# Editing an antibody Fv against a bacterial cupin domain

The starting design was an antibody Fv set against strands, loops and a short helix of its target, an (S)-ureidoglycine aminohydrolase cupin domain-containing protein from Pseudomonadota.

Starting design: VH: QVQLVQSGAEVKKPGASVKVSCKASGYTFTSHAINWVRQAPGQGLEWMGDIFIKSGYTQYDKKFQGRVTMTRDTSISTAYMELSRLRSDDTAVYYCARAVLFWFGPYGMDVWGQGTTVTVSS VL: DIQMTQSPSFLSASVGDRVTITCRASQGIFGLLAWYQQKPEKAPKRLIYAADILDSGVPSRFSGSGSGTEFTLTISSLQPEDFATYYCQQYYSTPRTFGQGTKLEIK

Target sequence: MAITVIRHGITLDELDAWGSVADLGSEILEGEVKAFGKMTAGAPTDPVSAAYFGTTAGKFRMTYPFSEQATVVSGEVRLTDESTGQSTLYKAGDSWFVSKGTPVLWEVADGGFVKHYYAVA

Backbone model:
């Protein structure tokens, strides 16, 4: 058992390449949208897990496969909940919670972003 | 029936290149990654790299960086691995293997090709 | 790079025995570990992924456990067809790395 520090300011080059968001099941609308990540707790098949995740600039659409609490640790990202139309820009230090099944549009500015998230399957 | 079928055995001289093919069937080729793994005679398994099929993005072990190129042709569901500047210690069986992709990156390799023997001798 | 160390490298056992193979990672990989069985002249076959999930069609005598840095593969009652070489493999980070293998032979 240990405390894992979740660092502010983590950038994409500190993470592993995970292909593109399209490889992971998202629909790319603009840009290459390369994906990066690193687990910080659990494994993907565990009931709960945590990781850094980030992308390069672009626009993509996904339906959340799990419920998630996330905090932006570098850069910024705009999320639009496509079930309600509500759109919010999240900057470093900002957080959200999102329920499994929520359709979300992602817009990532130049420079990309990284979040840390906690997920419940 | 998910299947990966590889090209036939190759005999090469030092300094040459080899390109091994891996044809996929029975699943959506673009929803997965293809890994390349080799095994020298009497030795263990050695990961060479992978390719994310939809994007075409690749990752290579440092040992092979600069000598290996992994590509794919989605119109014929085929992945390729090309290794250049061959040396005798590149003699091995070369495998392609599929990895499932899901939100958290690739899982382990669930389906393997039959292997392609590459012999490098002078 | 994450080094995977298997123990033992060589194991001699009888049909019916309980067999345990250990895999140690040089740093935490959570549960992002697979186990493979390889018979002579054949491609590896995945038995277990995510440390403890059996692949479809794998006999229930096989089980996996562990997290973090220490993992085990257990065969509860060894059968004649289980004599093979076993590999662990982490898929937590790049490069993916395998253990050196454990050759399981009949006694």
């Amino acid at each position: 058992m240990a405390i894992t520090v979740i660092r502010h300011g983590i950038t994409l080059d500190e993470l592993d390449a995970w292909g593109s968001v399209a490889d992971l099941g998202s629909e790319i609308l603009e840009g290459e949208v390369k994906a990066f990540g690193k687990m910080t707790a659990g494994a993907p098949t565990d009931p709960v897990s945590a990781a850094y995740f980030g992308t390069t600039a672009g626009k993509f659409r996904m339906t959340y496969p799990f419920s998630e609490q996330a905090t932006v640790v570098s850069g910024e990202v705009r999320l639009t909940d496509e079930s309600t139309g509500q759109s919010t820009l999240y900057k470093a230090g900002d957080s959200w919670f999102v329920s499994k099944g929520t359709p979300v549009l992602w817009e990532v500015a130049d420079g990309g972003f990284v979040k840390h998230y906690y997920a419940v399957a | 029936q998910v299947q990966l079928v590889q090209s036939g055995a190759e005999v090469k001289k030092p300094g040459a290149s080899v390109k091994v093919s891996c044809k996929a069937s029975g699943y959506t080729f673009t929803s997965h990654a293809i890994n390349w793994v080799r095994q020298a005679p009497g030795q263990g398994l050695e990961w060479m790299g992978d390719i994310f099929i939809k994007s075409g993005y690749t990752q290579y072990d440092k040992k092979f960086q600069g000598r290996v190129t992994m590509t794919r042709d989605t119109s014929i569901s085929t992945a390729y691995m090309e290794l250049s500047r061959l040396r005798s210690d590149d003699t091995a069986v070369y495998y392609c293997a599929r990895a499932v992709l899901f939100w958290f990156g690739p899982y382990g390799m669930d389906v393997w090709g039959q292997g392609t023997t590459v012999t490098v001798s002078s | 790079d994450i080094q995977m160390t298997q123990s033992p490298s060589f194991l001699s056992a009888s049909v019916g025995d309980r067999v345990t193979i250990t895999c140690r990672a040089s740093q935490g990989i959570f549960g992002l570990l697979a186990w493979y069985q390889q018979k002579p002249e054949k491609a590896p076959k995945r038995l277990i992924y995510a440390a403890d999930i059996l692949d479809s069609g794998v006999p229930s005598r096989f089980s996996g456990s562990g997290s973090g840095t220490e993992f085990t593969l257990t065969i509860s009652s060894l059968q004649p067809e289980d004599f093979a070489t076993y590999y662990c493999q982490q898929y937590y980070s790049t490069p993916r790395t395998f253990g050196q293998g454990t050759k399981l032979e009949i006694k």

All structures and effects described here came from computation, and none was measured in the lab. Numbering is sequential along each chain. Binder residues carry a VH or VL label, and unlabelled residues belong to the target.

CDR-H2 gathered around the helix residue Asp23, with VH Lys54 and VH Ser55 hydrogen bonding to it and VH Phe52 and VH Tyr57 covering the surface nearby. In CDR-H3, VH Trp103 lay against Leu24, Gly25, Pro65 and Phe66, while VH Phe104 met Met39, Pro44, Phe66 and Tyr117. The light chain followed the stretch from Lys38 to Thr45.

Each step was built on and compared with the reference, meaning the best design so far.

## Step 1: VH G105Y + VL A50S

VH G105Y + VL A50S was predicted to destabilize the complex and was dropped. In CDR-H3, VH Gly105 had only grazed Trp18 and Leu24. The tyrosine settled against Trp18 and Pro44, but VH Phe104 lost Pro44 and Tyr117, so the new ring may have displaced its neighbour. VL Ser50 in CDR-L2 made only faint contact, and its effect was not isolated.

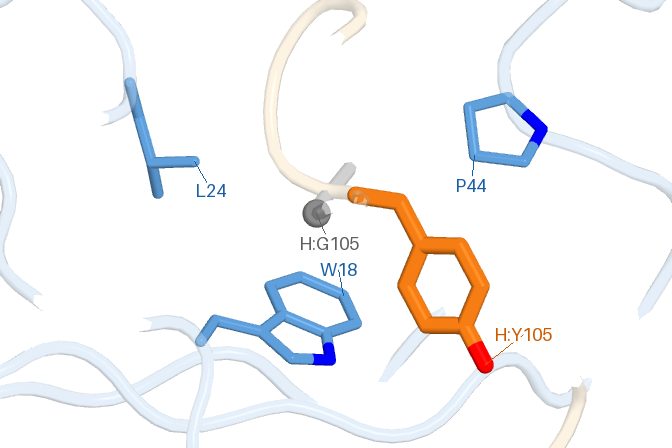
VH G105Y with target Trp18, Leu24 and Pro44, showing the old residue in gray, the new one in orange and the target's residues in blue. Here and below, any dashes link polar atoms that lie close in one sampled model; the text goes by what most predictions agree on, which may be fewer bonds.

## Step 2: VH W103F

Predicted affinity was essentially unchanged by VH W103F, so the tryptophan stayed. The smaller ring kept Pro65 and Phe66 but gave up Leu24 and Gly25, and VL Tyr92 lost its packing and hydrogen bond with Met39. Phenylalanine apparently covered enough of this nonpolar patch.

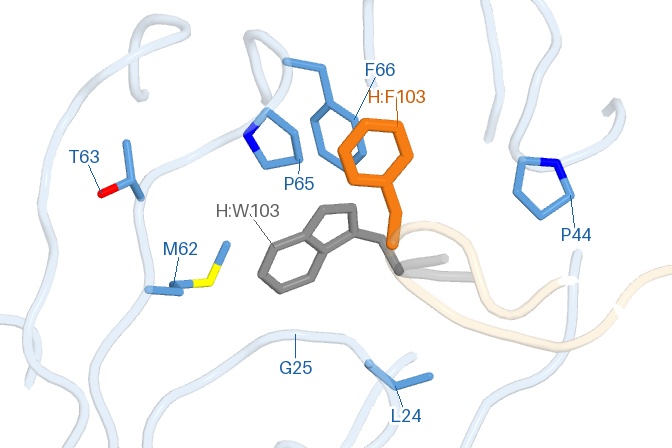
VH W103F among target Leu24, Gly25, Pro65 and Phe66.

## Step 3: VH Q59W + VL S93D

Together, VH Q59W + VL S93D were expected to reduce affinity, and neither was kept. VH Trp59 in CDR-H2 merely brushed Ala17, as the glutamine had. VL Asp93 in CDR-L3 formed a salt bridge with Lys38 but also sat near the negative Asp16. That repulsion may have offset the bridge, and the light chain lost contacts with Met39 and Ala41 as well.

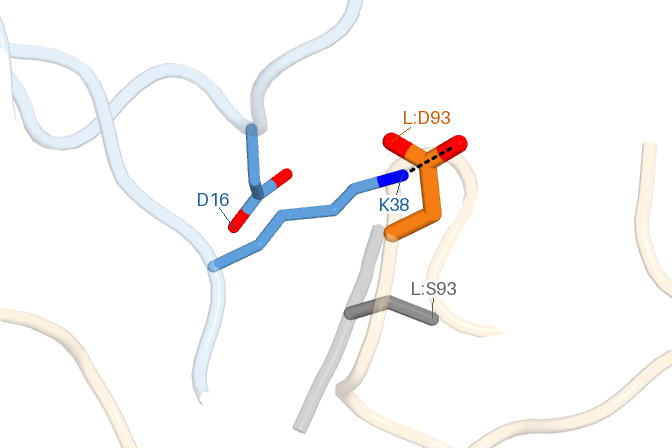
VL S93D with target Asp16 and Lys38.

## Step 4: VH K54Y + VH G105R

VH K54Y + VH G105R was predicted to destabilize the complex severely and was discarded. VH Lys54 had rested on Ala22 and Asp23, and VH Gly105 had lain near Trp18 and Leu24. The variant could not be placed reliably on the target, leaving no new contacts to interpret. Arginine may have been too bulky for the glycine site, but either edit could have been responsible.

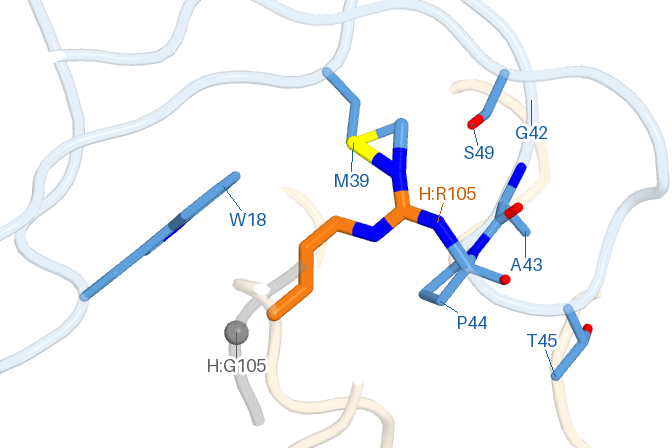
VH G105R with target Trp18, Met39 and Pro44.

## Step 5: VH L101V + VH F102S

The CDR-H3 pair VH L101V + VH F102S was expected to enhance affinity and became the reference. Valine preserved the leucine's contact with Asp23. VH Phe102 had made no consistent target contact, and the serine only skimmed Trp18 and Leu24.

The larger change was next door. VH Trp103 left Pro65, reached Phe53, and gained backbone hydrogen bonds with Leu24 and Tyr117. Trimming its neighbours plausibly let the tryptophan seat better, although the credit could not be divided between the edits.

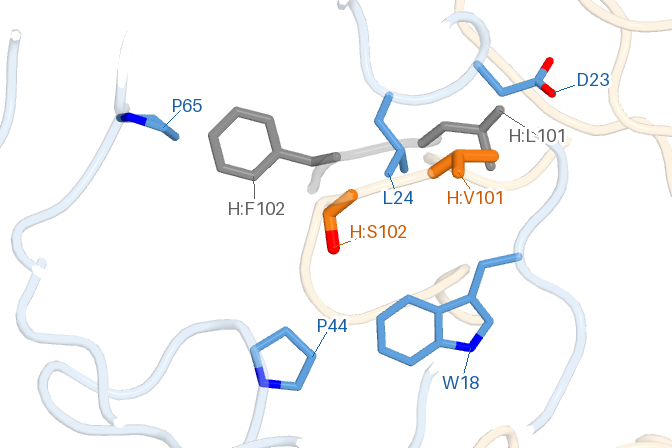
VH L101V + VH F102S with target Trp18, Asp23 and Leu24.

## Step 6: VH S31P + VL S93G

On the new reference, VH S31P + VL S93G was predicted to destabilize the complex and was set aside. Neither residue at VH position 31, in CDR-H1, engaged the target steadily. VL Ser93 had been hydrogen bonding to Lys38, whereas glycine only grazed Asp16. VH Phe104 also shifted from Met39, Ser49 and Tyr117 toward Ala121. Since proline restricts a backbone and glycine loosens it, altered loop shape may have contributed.

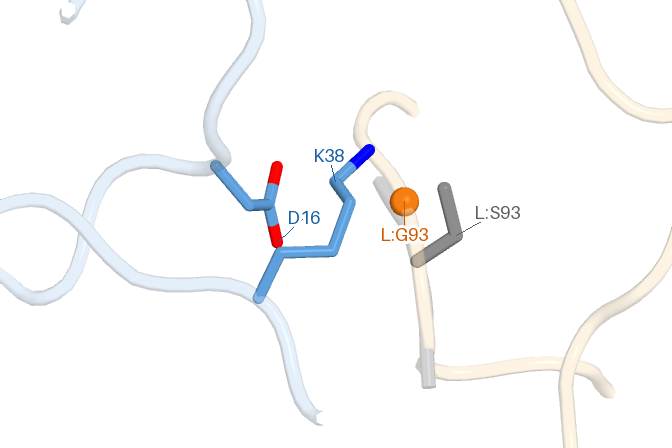
VL S93G beside target Asp16 and Lys38.

## Step 7: VL F30E

VL F30E made no appreciable difference to predicted stability and was not adopted. The CDR-L1 phenylalanine had covered Met39, Thr40 and Ala41, while glutamate held only Thr40. The bond from VL Ser93 to Lys38 also disappeared, suggesting that neither it nor the aromatic ring was essential.

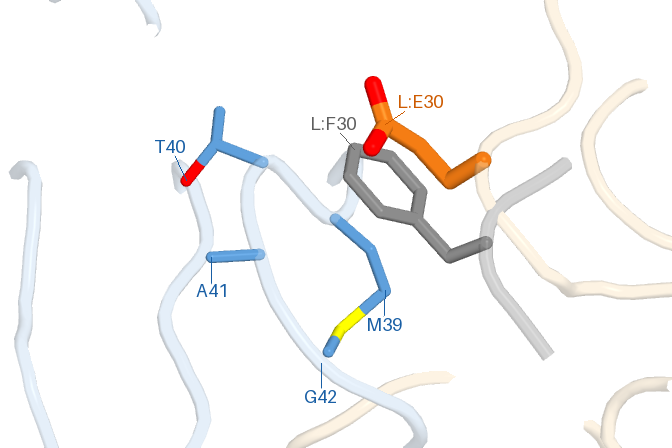
VL F30E with target Met39, Thr40, Ala41 and Gly42.

## Step 8: VH Y107R + VL F30Y

Affinity was expected to stay about level with VH Y107R + VL F30Y, so the reference stood. VH Arg107 in CDR-H3 kept Pro44 but not Thr45, and VL Tyr30 retained only Thr40. Elsewhere, VL Arg96 gained a salt bridge with Asp16, while VL Leu32 lost packing and VL Tyr92 lost its bond to Met39. The gains and losses may have cancelled.

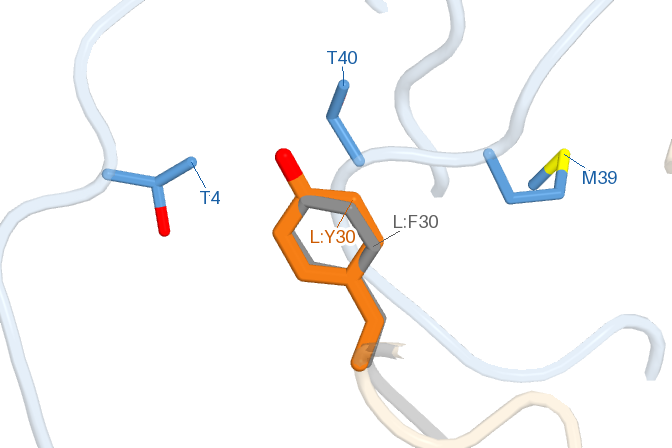
VL F30Y near target Thr4, Met39 and Thr40, with the old binder superimposed on the new pose.

## Step 9: VL Y92M

The single edit VL Y92M was expected to reduce affinity and was rejected. The CDR-L3 tyrosine had lain against Lys38 and Met39 and hydrogen bonded to the Met39 backbone. Methionine kept only Lys38. Because that bond had vanished without a net penalty in steps 2 and 8, the loss of the broad, rigid ring probably mattered too.

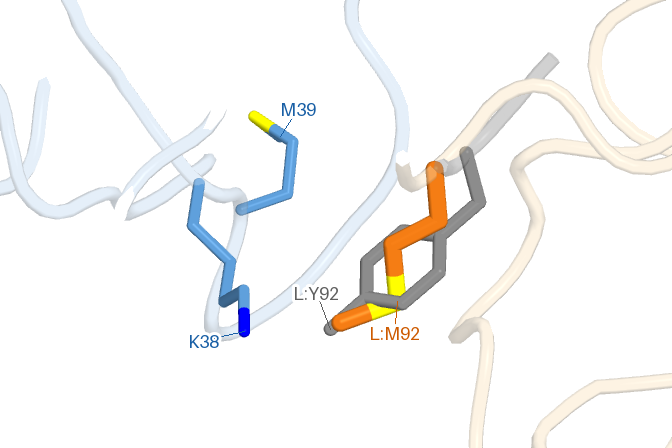
VL Y92M with target Lys38 and Met39.

## Step 10: VH S55D + VH Y57S

A large drop in predicted affinity followed VH S55D + VH Y57S, and the reference stayed. VH Ser55 had hydrogen bonded to Asp23. Aspartate gave up that bonding and put a negative charge beside the target's own. Meanwhile, VH Ser57 only brushed Gly19, where tyrosine had covered Gly19, Ser20 and Lys34. Repulsion and lost packing were both likely causes, in unknown proportions.

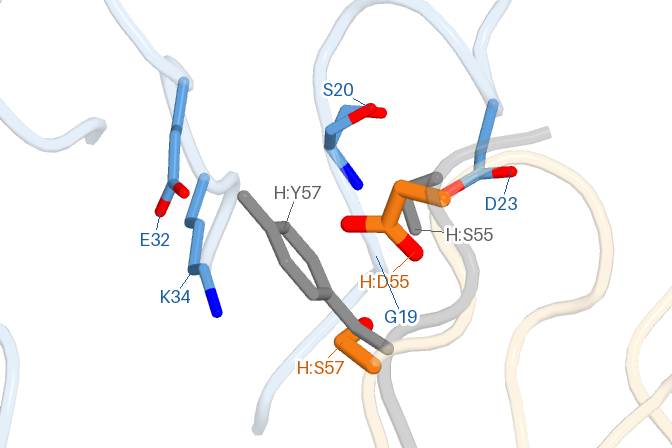
VH S55D + VH Y57S with target Gly19, Ser20, Asp23 and Lys34.

## Step 11: VL F30V

VL F30V was predicted to stabilize the complex and was carried forward alongside the step 5 edits. Valine gave up Met39, kept Thr40 and Ala41, and added Gly42. CDR-H3 adjusted too: VH Pro106 took over Met39 from VH Phe104, and VH Trp103 regained Pro65 while losing its bond with Tyr117.

A compact nonpolar side chain seemed to fit this turn of the target better than a large ring or a charge, consistent with the level results for the tyrosine and glutamate variants.

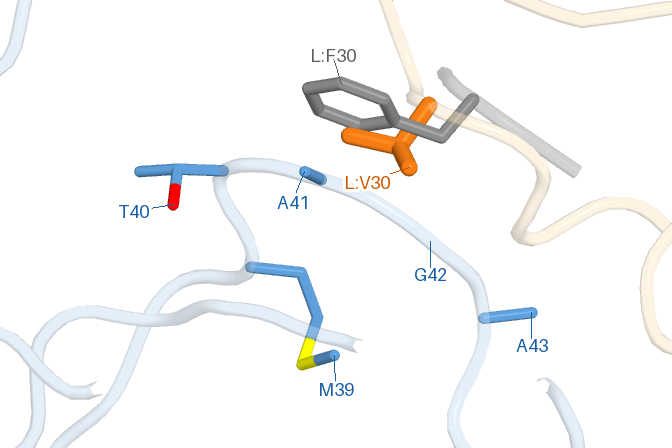
VL F30V with target Met39, Thr40, Ala41, Gly42 and Ala43.

## Step 12: VH Y57I + VH W103F

VH Y57I + VH W103F left modelled stability about the same and was not retained. Isoleucine still covered Gly19 and Ser20, though not Lys34. VH Phe103 lost Phe60, Pro65 and the hydrogen bond to Leu24, but stayed against Leu24, Phe53 and Met62 and added Ser26 and Phe66. Both replacements preserved substantial packing, which probably explained the tolerance.

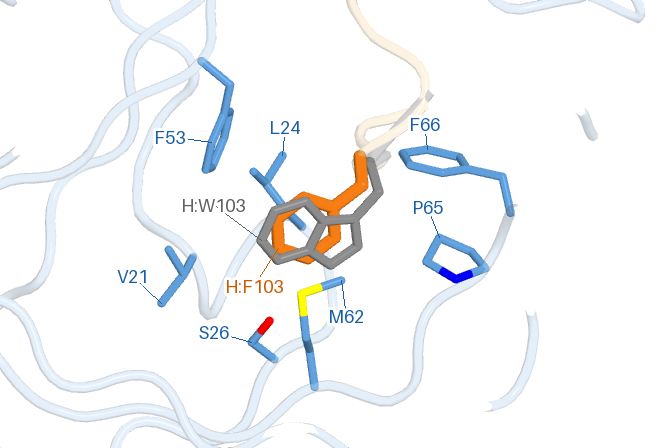
VH W103F among target Leu24, Ser26, Phe53, Met62 and Phe66.

## Step 13: VH F104A

Little change in affinity was expected from VH F104A, and the reference kept its phenylalanine. Alanine held Pro44 but lost Pro65, Phe66 and Ala121, while VH Trp103 picked up Val21. The contacts did not readily explain so mild a result, and the ring may have contributed less than its footprint suggested.

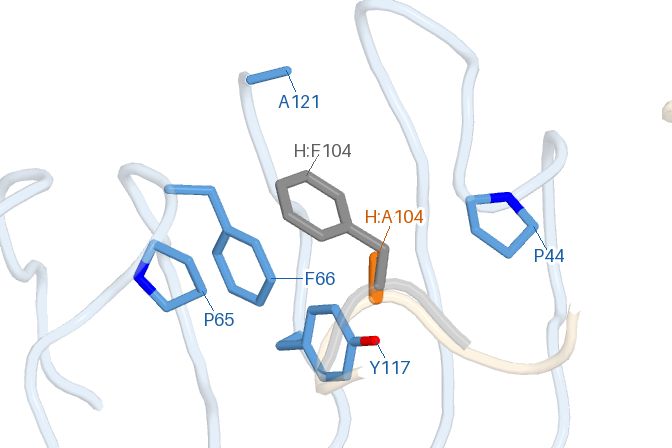
VH F104A with target Pro44, Pro65, Phe66 and Ala121.

## Step 14: VH P106R

VH P106R was predicted to destabilize the complex and was dropped. The CDR-H3 proline had nestled against Trp18 and Met39, whereas arginine made only glancing contact with Ala17 and Pro44. VL Val30 also lost Thr40. A long, charged side chain probably suited this nonpolar spot poorly, and proline may also have helped hold the loop's shape.

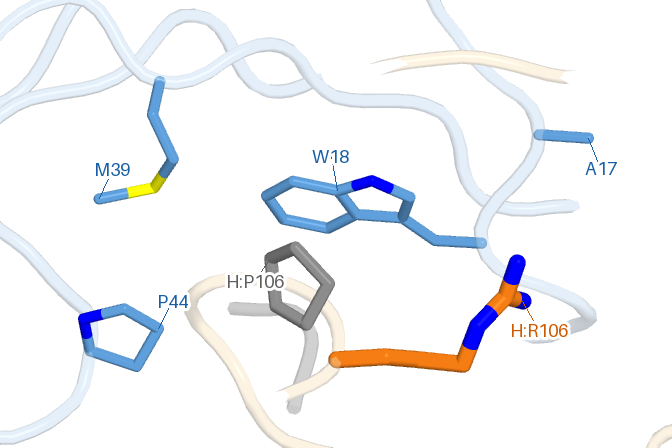
VH P106R with target Ala17, Trp18, Met39 and Pro44.

## Step 15: VH Y57R + VL I53Q

With VH Y57R + VL I53Q, predicted affinity hardly moved, and the reference remained. Arginine stretched across Ala17, Gly19, Lys34 and Phe36 and hydrogen bonded to the backbones of Gly19 and Ala35. In CDR-L2, glutamine made looser contact with Thr45 than isoleucine had. That loss, or the cost of immobilizing and desolvating arginine, may have absorbed any benefit.

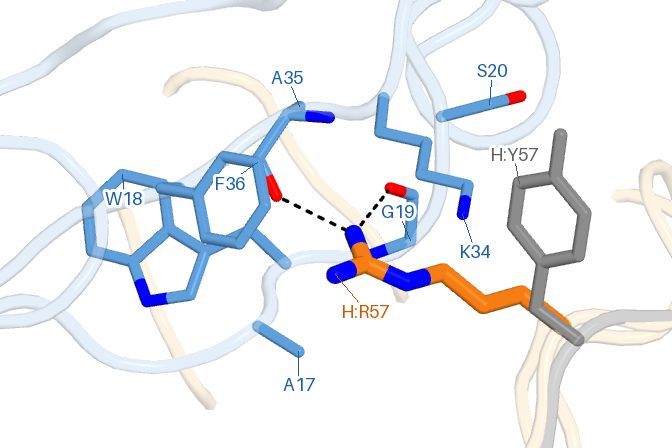
VH Y57R with target Ala17, Gly19, Lys34, Ala35 and Phe36.

## Step 16: VH W103F

Tried alone on this reference, VH W103F was again predicted to be neutral for stability and was not kept. Phenylalanine retained Leu24, Phe53 and Met62 and added Ser26, while giving up Phe60, Pro65 and the bond to the Leu24 backbone. Aromatic packing therefore seemed to matter more here than the hydrogen bond.

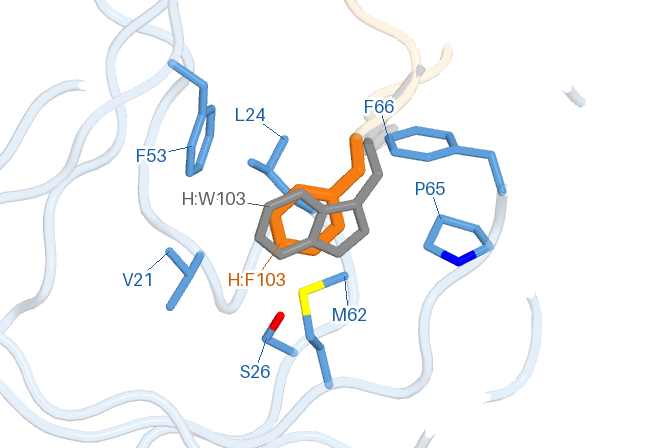
VH W103F with target Leu24, Ser26, Phe53, Met62 and Pro65.

## VH L101V + VH F102S + VL F30V and what the target wants

The best design carried VH L101V + VH F102S + VL F30V. Together these edits were predicted to stabilize the complex greatly relative to the start, and the interface was modelled with confidence.

Final design: VH: QVQLVQSGAEVKKPGASVKVSCKASGYTFTSHAINWVRQAPGQGLEWMGDIFIKSGYTQYDKKFQGRVTMTRDTSISTAYMELSRLRSDDTAVYYCARAVVSWFGPYGMDVWGQGTTVTVSS VL: DIQMTQSPSFLSASVGDRVTITCRASQGIVGLLAWYQQKPEKAPKRLIYAADILDSGVPSRFSGSGSGTEFTLTISSLQPEDFATYYCQQYYSTPRTFGQGTKLEIK

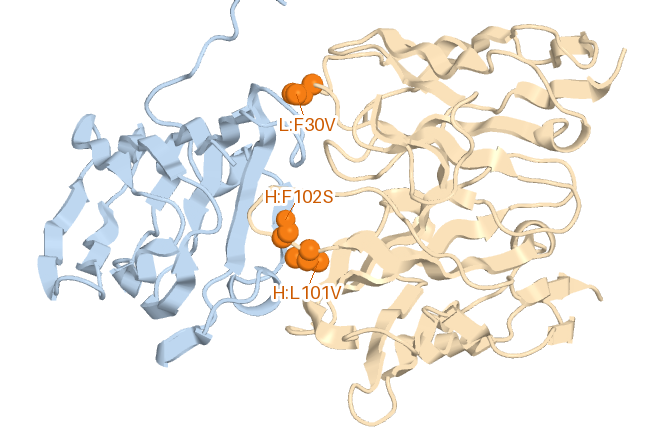
The whole final complex, with the target in pale blue, the binder in pale orange and the side chains that differ from the start as orange spheres.

The predictions favored an interface with a CDR-H3 aromatic, tryptophan or phenylalanine at VH position 103, against Leu24, Phe53 and Met62. Around it they favored compact residues: VH Val101 and VH Ser102 as a pair, VH Gly105, and VH Pro106 against Trp18 and Met39. The ring at VH position 104 was dispensable.

In CDR-H2, the favored arrangement kept VH Phe52, VH Lys54 and the small, neutral hydrogen bond donor VH Ser55 around Asp23. VH position 57 tolerated tyrosine, isoleucine or arginine, each large enough to cover Gly19. On the light chain, the predictions preferred a small hydrophobic residue at VL position 30 and tyrosine at VL position 92, beside Lys38.

They argued against replacing VH Pro106 with arginine or VL Tyr92 with methionine. With less certainty, because the edits came in pairs, they also disfavored acidic side chains near Asp23 or Asp16, bulk at VH position 105, serine at VH position 57 and glycine at VL position 93.